Client: My target is an anti-anti-sigma regulatory factor from Nocardioides, possibly just one domain of it: MGTITWEAGQHRLRLAGRFEEGDRGAVEDALAAIGDPGPVFIVDLTAVDSLDPSVVEILAACERAEGCRVSVLRRSGSEVDRMLSERGA

The starting binder is a nanobody: EVQLQASGGGLVQAGGSLRLSCAASRSISSFALMGWYRQAPGKQRELVASINSKGHTYYPDSVKGRFAISRDNAENTVYLQMNSLKPEDTAVYYCNTITRDGEEFWGQGTQVTVSS

Predicted starting complex, target first:
């Protein structure tokens, strides 16, 4: 599993490396574990090498939802960007 | 490269107001997150306001209801309206951004001094 890092000073959750279907729960848990100083505003995927489609769907669903305050960053034109865009993110 | 220039600081009496400005060298529509931080002598830098590309804002309890962050895309400027200022708000205030590519840039600080 890749790395998941919480940067509390900027409300940024960074994912790096490779994430497979079995990693879905860890990503969900990280998004749900919002503590002080407040909610995750940014999920930064710019260092992600690959994401399983089930992980992509979690992030895309959050970006589509009006109540989700998260902005998902990714490198324009990357495979991750394409996967998210295909799902309405 | 992004250059950020913070201005609008000064000396104000407790209960007063100031409006800080952060002018960007490129379109702020390319920024994913913009924020204001402050650092008092001997303390760590702390976030006091942020706004993301969806327009959602965040404020810590110490400033909530007194500070308001806003953005003006036409002027490429982010503002911090500070009301009901307290001596505890005395600090150097910095603006910062995280771009859509995940890069972070900081402006130079502007001093805010609140006298009792």
């Amino acid at each position: 599993m890749g790395t998941i890092t919480w940067e509390a000073g900027q409300h940024r959750l960074r994912l790096a490396g490779r994430f497979e279907e079995g990693d879905r729960g860890a990503v969900e848990d990280a998004l749900a574990a919002i503590g002080d100083p407040g909610p995750v505003f940014i999920v930064d995927l710019t260092a992600v090498d690959s994401l399983d489609p089930s992980v992509v769907e979690i992030l895309a669903a959050c970006e589509r939802a009006e109540g989700c305050r998260v902005s998902v960053l990714r490198r324009s034109g990357s495979e991750v960007d394409r996967m998210l865009s295909e799902r309405g993110a | 490269e992004v250059q950020l220039q913070a201005s609008g600081g000064g000396l104000v009496q407790a209960g007063g107001s100031l409006r800080l400005s952060c002018a960007a060298s490129r379109s702020i529509s390319s920024f994913a997150l913009m924020g204001w931080y402050r650092q008092a002598p001997g303390k760590q830098r702390e976030l006091v306001a942020s706004i993301n590309s969806k327009g959602h804002t965040y404020y810590p309890d110490s400033v909530k209801g007194r500070f308001a962050i806003s953005r003006d895309n036409a002027e490429n400027t982010v503002y911090l309206q500070m009301n009901s200022l307290k001596p505890e708000d005395t600090a150097v205030y910095y603006c910062n951004t995280i771009t859509r590519d995940g890069e972070e840039f900081w402006g130079q600080g502007t001093q805010v001094t609140v006298s009792s």

How does it sit?

Consultant: The structures and binding effects here all come from prediction, so they are plausible guesses rather than measurements. Numbering runs sequentially along each chain, with no antibody scheme.

In the binder's CDR2, K54 hydrogen-bonds to the target backbone at E63, C68 and V70. Binder N52, H56 and T57 gather around target R69, and binder Y58 lies against target H11, P37, P39 and F41. In CDR1, A32 and L33 rest on target L73 and I42, respectively. In CDR3, I98 meets target Q10 and R12, while E104 hydrogen-bonds to that Q10. Framework Y37 bonds to the backbone of target G9.

Client: What does K54H do in CDR2?

Consultant: It is predicted to weaken binding. Lysine reaches three target backbone sites, whereas the histidine candidate cannot be placed reliably. Presumably a shorter, mostly neutral ring cannot replace that long, charged arm.

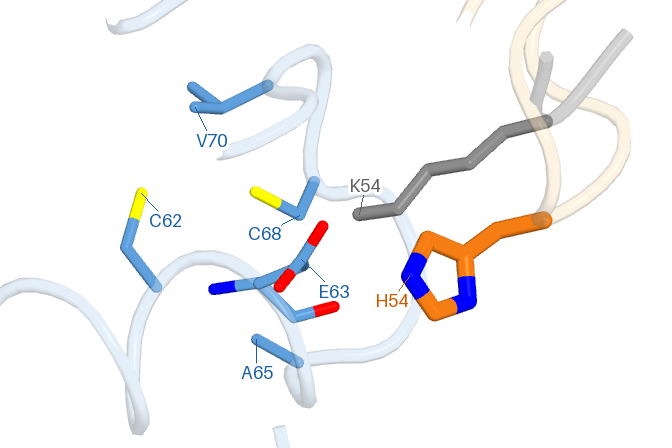
K54H near target E63, C68 and V70, with the old side chain gray, the new one orange and target residues blue. In every panel, a dashed line is a polar contact in that particular model; a bond that most other predictions lack is treated as absent in the text.

Client: What about L33I in CDR1 with H56N in CDR2?

Consultant: The prediction is about level. Binder I33 keeps target I42 and adds V40, but binder N56 only grazes target R69, where histidine packs. Binder Y37 also loses its bond to target G9. Gains and losses may cancel.

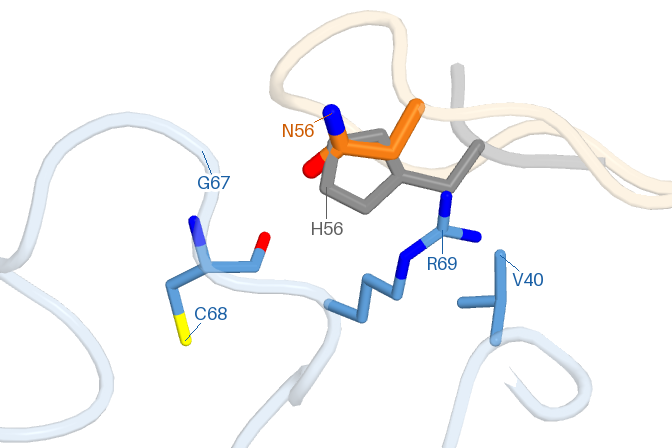
H56N beside target V40, G67, C68 and R69.

Client: And G102Y in CDR3?

Consultant: That is a predicted loss. Glycine skims target R12, D44, T46 and L73, and tyrosine yields no dependable arrangement. There may be too little room for a ring, or the loop may need glycine's flexibility.

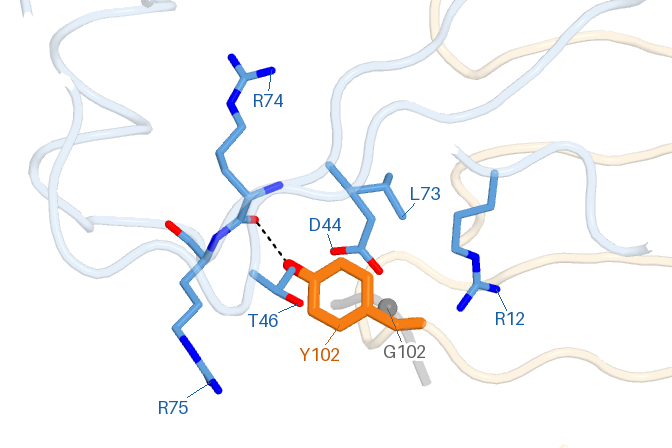
G102Y near target R12, D44, T46 and L73.

Client: How does I98Q fare, also in CDR3?

Consultant: Predicted binding hardly changes. Packing against target Q10 and R12 gives way to a hydrogen bond with R12. Meanwhile, binder E104 trades its bond to target Q10 for a salt bridge with that arginine, apparently an even exchange.

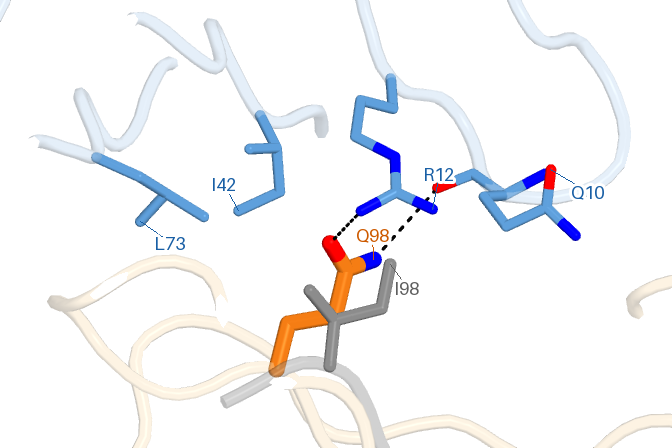
I98Q among target Q10, R12, I42 and L73.

Client: What happens with Y58V in CDR2?

Consultant: It is predicted to destabilize the complex. Tyrosine spans target H11, P37, P39 and F41. The valine candidate's placement is uncertain, but so small a side chain probably cannot cover that patch of rings.

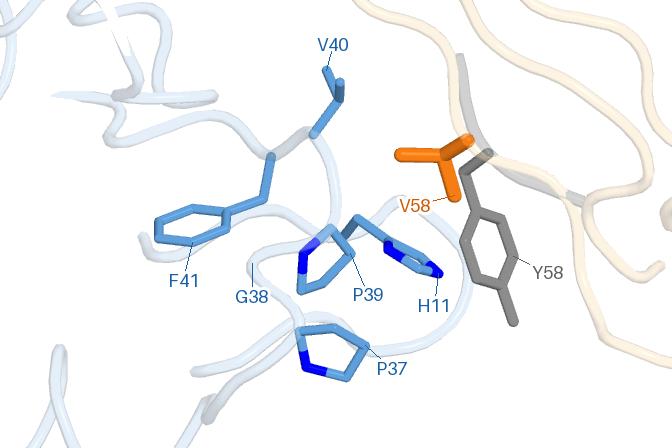
Y58V beside target H11, P37, P39 and F41.

Client: And K54I?

Consultant: It comes out behind in the prediction, with no trustworthy pose. Isoleucine's side chain cannot donate lysine's hydrogen bonds to the target backbone. Together with histidine's result, this suggests that reach and a charged tip matter.

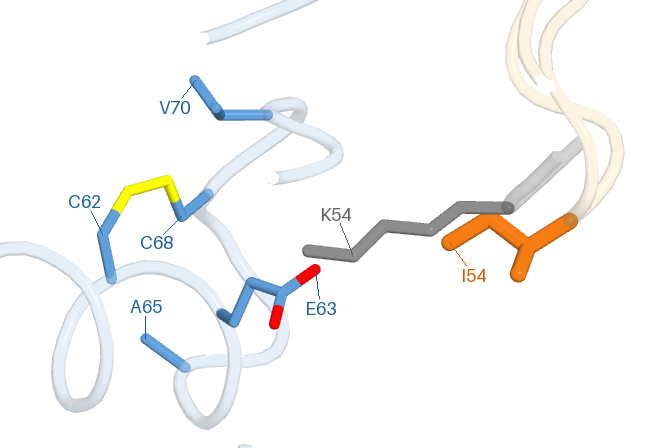
K54I laid onto the earlier design's pose, near target E63, C68 and V70.

Client: Suppose CDR2 takes N52I and H56G together.

Consultant: The prediction is roughly a tie, so the starting design remains the incumbent, the best so far. Binder I52 gives up a hydrogen bond to target R69's backbone but packs along V40 and C68 through S71. Glycine removes histidine's packing on target R69, perhaps offsetting that extra coverage.

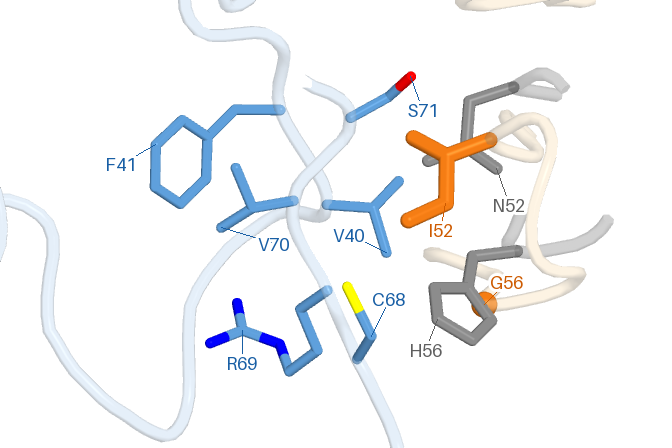
N52I and H56G near target V40, F41 and C68 through S71.

Client: What does S50I do in CDR2?

Consultant: It is predicted to strengthen binding, and this candidate becomes the incumbent. Serine only brushes target F41, while isoleucine settles against H11 and V40. Binder I98 also picks up target I42. The larger nonpolar side chain plausibly fills unused space.

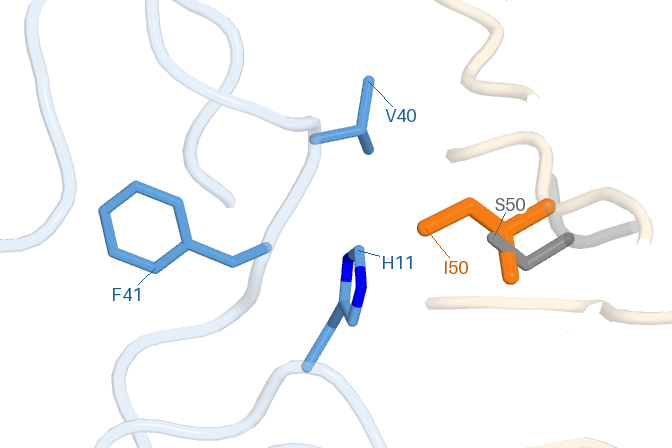
S50I beside target H11, V40 and F41.

Client: On that incumbent, how about H56G with I98L?

Consultant: The pair is a predicted loss. In the incumbent, binder H56 meets target R69, and binder I98 meets target Q10 and I42. The candidate has no reliable pose to compare, and neither edit can be blamed alone.

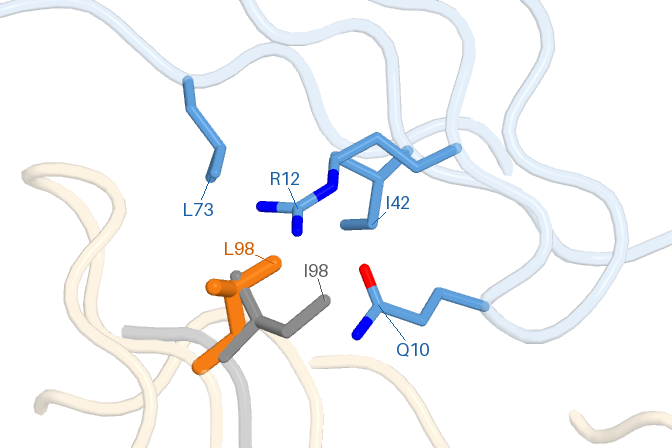
I98L among target Q10, R12, I42 and L73.

Client: And I50F with K54V?

Consultant: They are predicted to weaken binding. Phenylalanine keeps target H11 but loses V40. Valine leans on target R69 in place of lysine's bond to the E63 backbone, and binder H56 and T57 both let go of that arginine. New backbone bonds to target S71 and R74 apparently don't compensate.

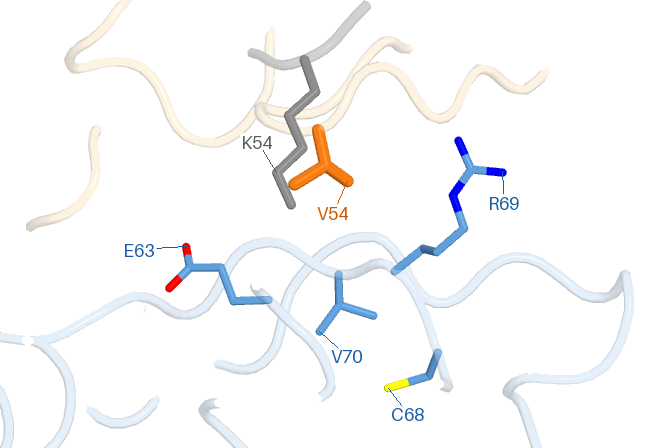
K54V near target E63, C68, R69 and V70.

Client: What about K54G with Y58L?

Consultant: That comes out far behind in the prediction, without a credible pose. It removes both lysine's bond to target E63 and the ring covering target H11, P39 and V40. Earlier single edits at both positions were unfavorable, so two anchors are probably lost at once.

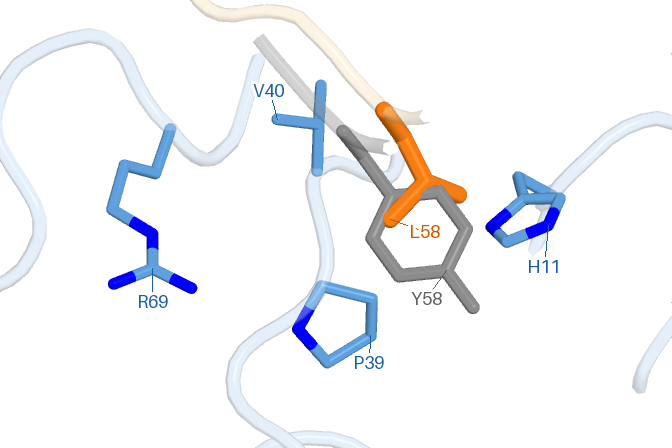
Y58L beside target H11, P39, V40 and R69.

Client: How does I98Q do on the present incumbent?

Consultant: Here it is a large predicted loss. Isoleucine rests on target Q10 and I42, and with glutamine the binder has no settled placement. This edit was neutral before S50I, so its effect seems to depend on context, perhaps because the position now touches nonpolar target I42.

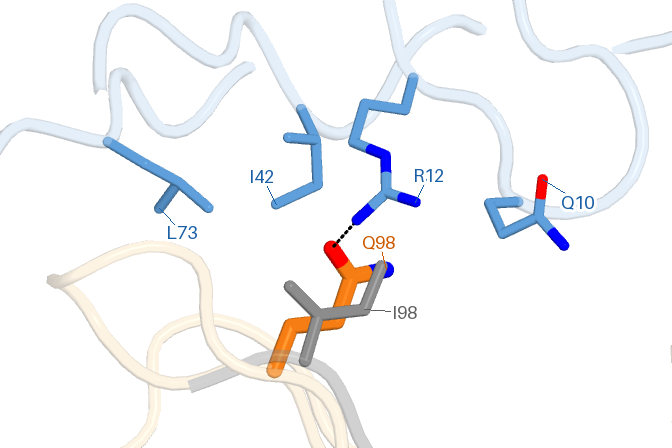
I98Q with target Q10, R12, I42 and L73.

Client: And R100M in CDR3?

Consultant: Predicted binding stays about the same. Both side chains make only glancing contact around target L73 and R74, so there seems to be little packing at stake.

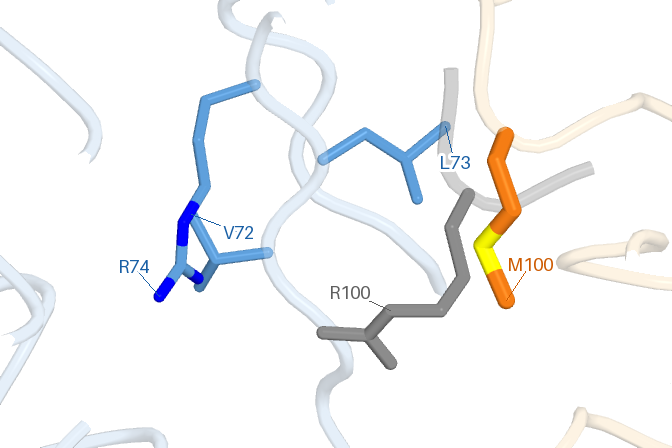
R100M near target V72, L73 and R74.

Client: What if H56G accompanies R100Y?

Consultant: The candidate draws level in the prediction. Binder Y100 gains a backbone-to-backbone hydrogen bond with target R74. However, binder positions 56 and 57 lose their hold on target R69, and binder A32 leaves target L73, which may even things out.

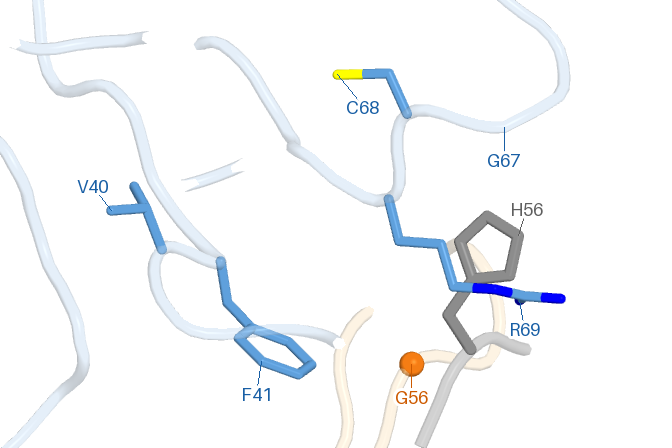
H56G near target V40, F41 and R69.

Client: And H56Y alone?

Consultant: There is no clear predicted change. Tyrosine extends histidine's packing from target R69 to G67 and C68, but binder T57 loses its backbone bond to that arginine. The incumbent still carries only S50I.

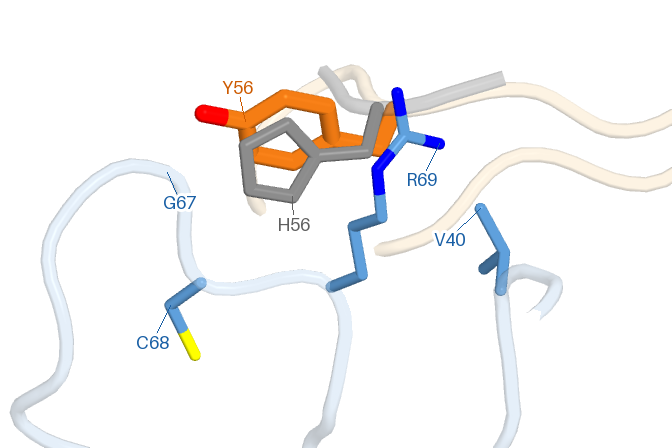
H56Y beside target G67, C68 and R69.

Client: What does E104L do in CDR3?

Consultant: It is predicted to stabilize the complex and is carried forward. Leucine keeps glutamate's packing on target Q10 while giving up the salt bridge with R12. The contacts don't explain the gain, though leucine may be less costly to withdraw from water.

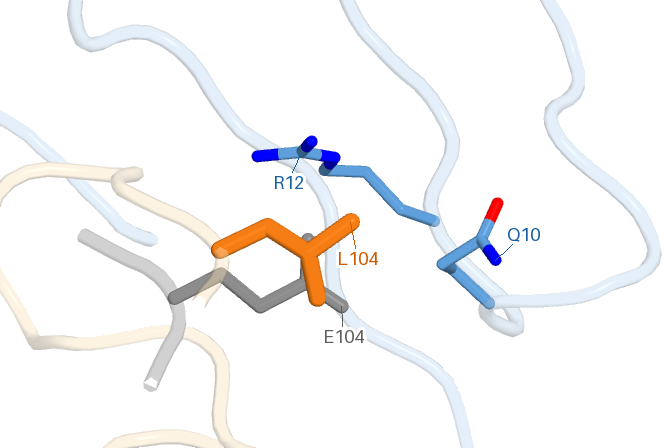
E104L beside target Q10 and R12.

Client: How about L33Y with I50S?

Consultant: The pair comes out ahead in the prediction and gives the new incumbent. Binder Y33 keeps target I42 and adds Q10 and F41. Position 50 returns to serine, surrendering its packing on target H11 and V40. Binder Y37 gains a hydrogen bond to target Q10, and binder N52 gains one to the backbone of target F41. The broad ring and smaller serine may seat the binder better, but their contributions aren't separated.

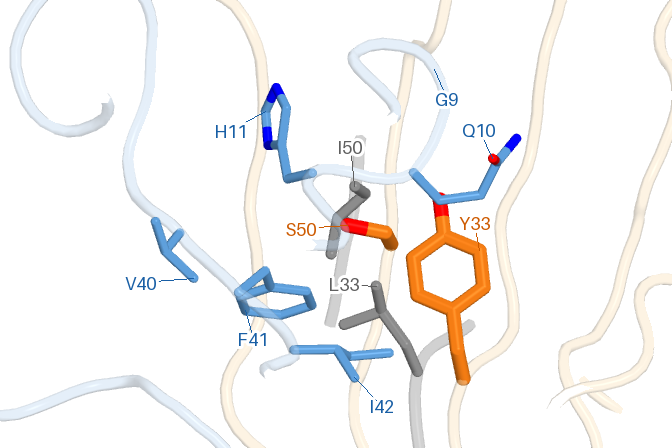
L33Y and I50S among target Q10, H11, V40, F41 and I42.

Client: And R100S?

Consultant: It is a predicted gain and joins the incumbent. Serine, like arginine, only skirts target T46, L73 and R74, so the contacts offer no explanation. Removing positive charge near target R74 might help, but uncharged methionine made no difference earlier, so size or context may also matter.

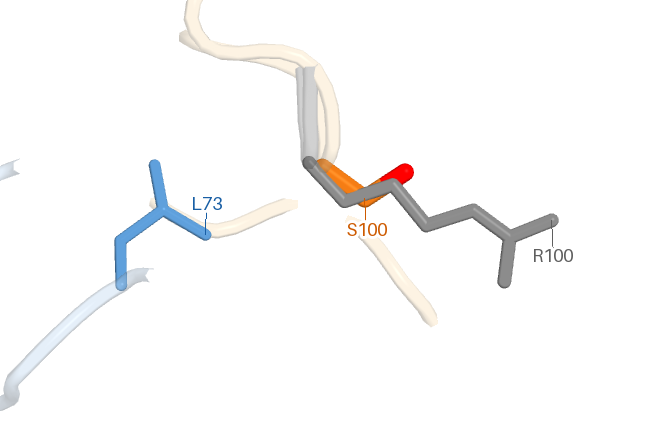
R100S near target L73.

Client: What does Y58T do?

Consultant: It is predicted to weaken binding sharply. Tyrosine's packing on target H11 and F41 disappears, leaving threonine faintly touching R69. Binder K54 also stops packing against target E63. Again, this patch appears to need a broad ring.

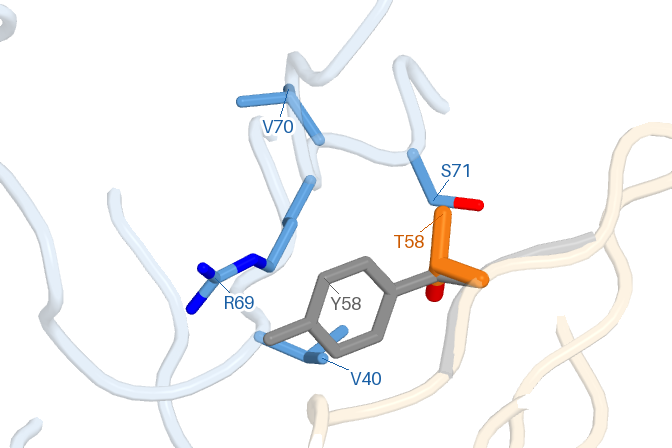
Y58T, with the old binder laid onto the new pose, near target V40, R69, V70 and S71.

Client: Which design is best overall?

Consultant: The incumbent with L33Y, R100S and E104L, which comes out far ahead of the start in the prediction and has a confidently modelled interface: EVQLQASGGGLVQAGGSLRLSCAASRSISSFAYMGWYRQAPGKQRELVASINSKGHTYYPDSVKGRFAISRDNAENTVYLQMNSLKPEDTAVYYCNTITSDGELFWGQGTQVTVSS

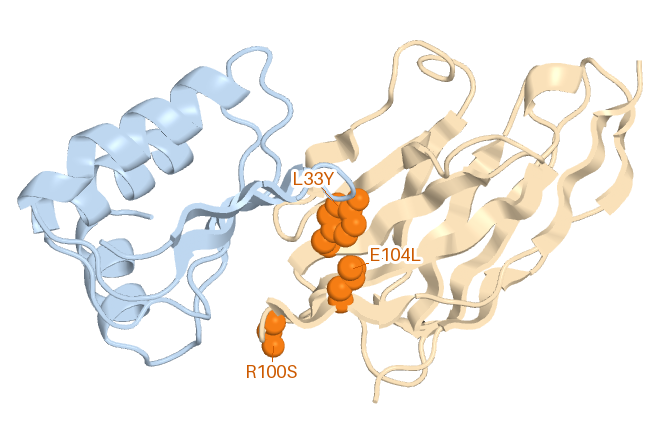
The whole final complex, with the target pale blue, the binder pale orange and side chains that differ from the start as orange spheres.

Client: So what does this target want from a binder?

Consultant: The predictions favor two CDR2 anchors: lysine at 54, reaching the target backbone at E63, and tyrosine at 58, covering target H11 and F41. Every candidate replacing either falls behind. They also favor tyrosine at binder 33, across target Q10, F41 and I42, in combination with serine at binder 50. Isoleucine at 50 helps with the original L33, but is untested with Y33.

In CDR3, they favor isoleucine at 98 and leucine at 104 against target Q10, a small serine at 100, and glycine at 102, whose backbone bonds to target R12 in the final model. Binder position 56 seems more tolerant.

They argue against shortening either anchor, putting a bulky ring at 102, or assuming that a polar residue tolerated at 98 in one design will suit the next.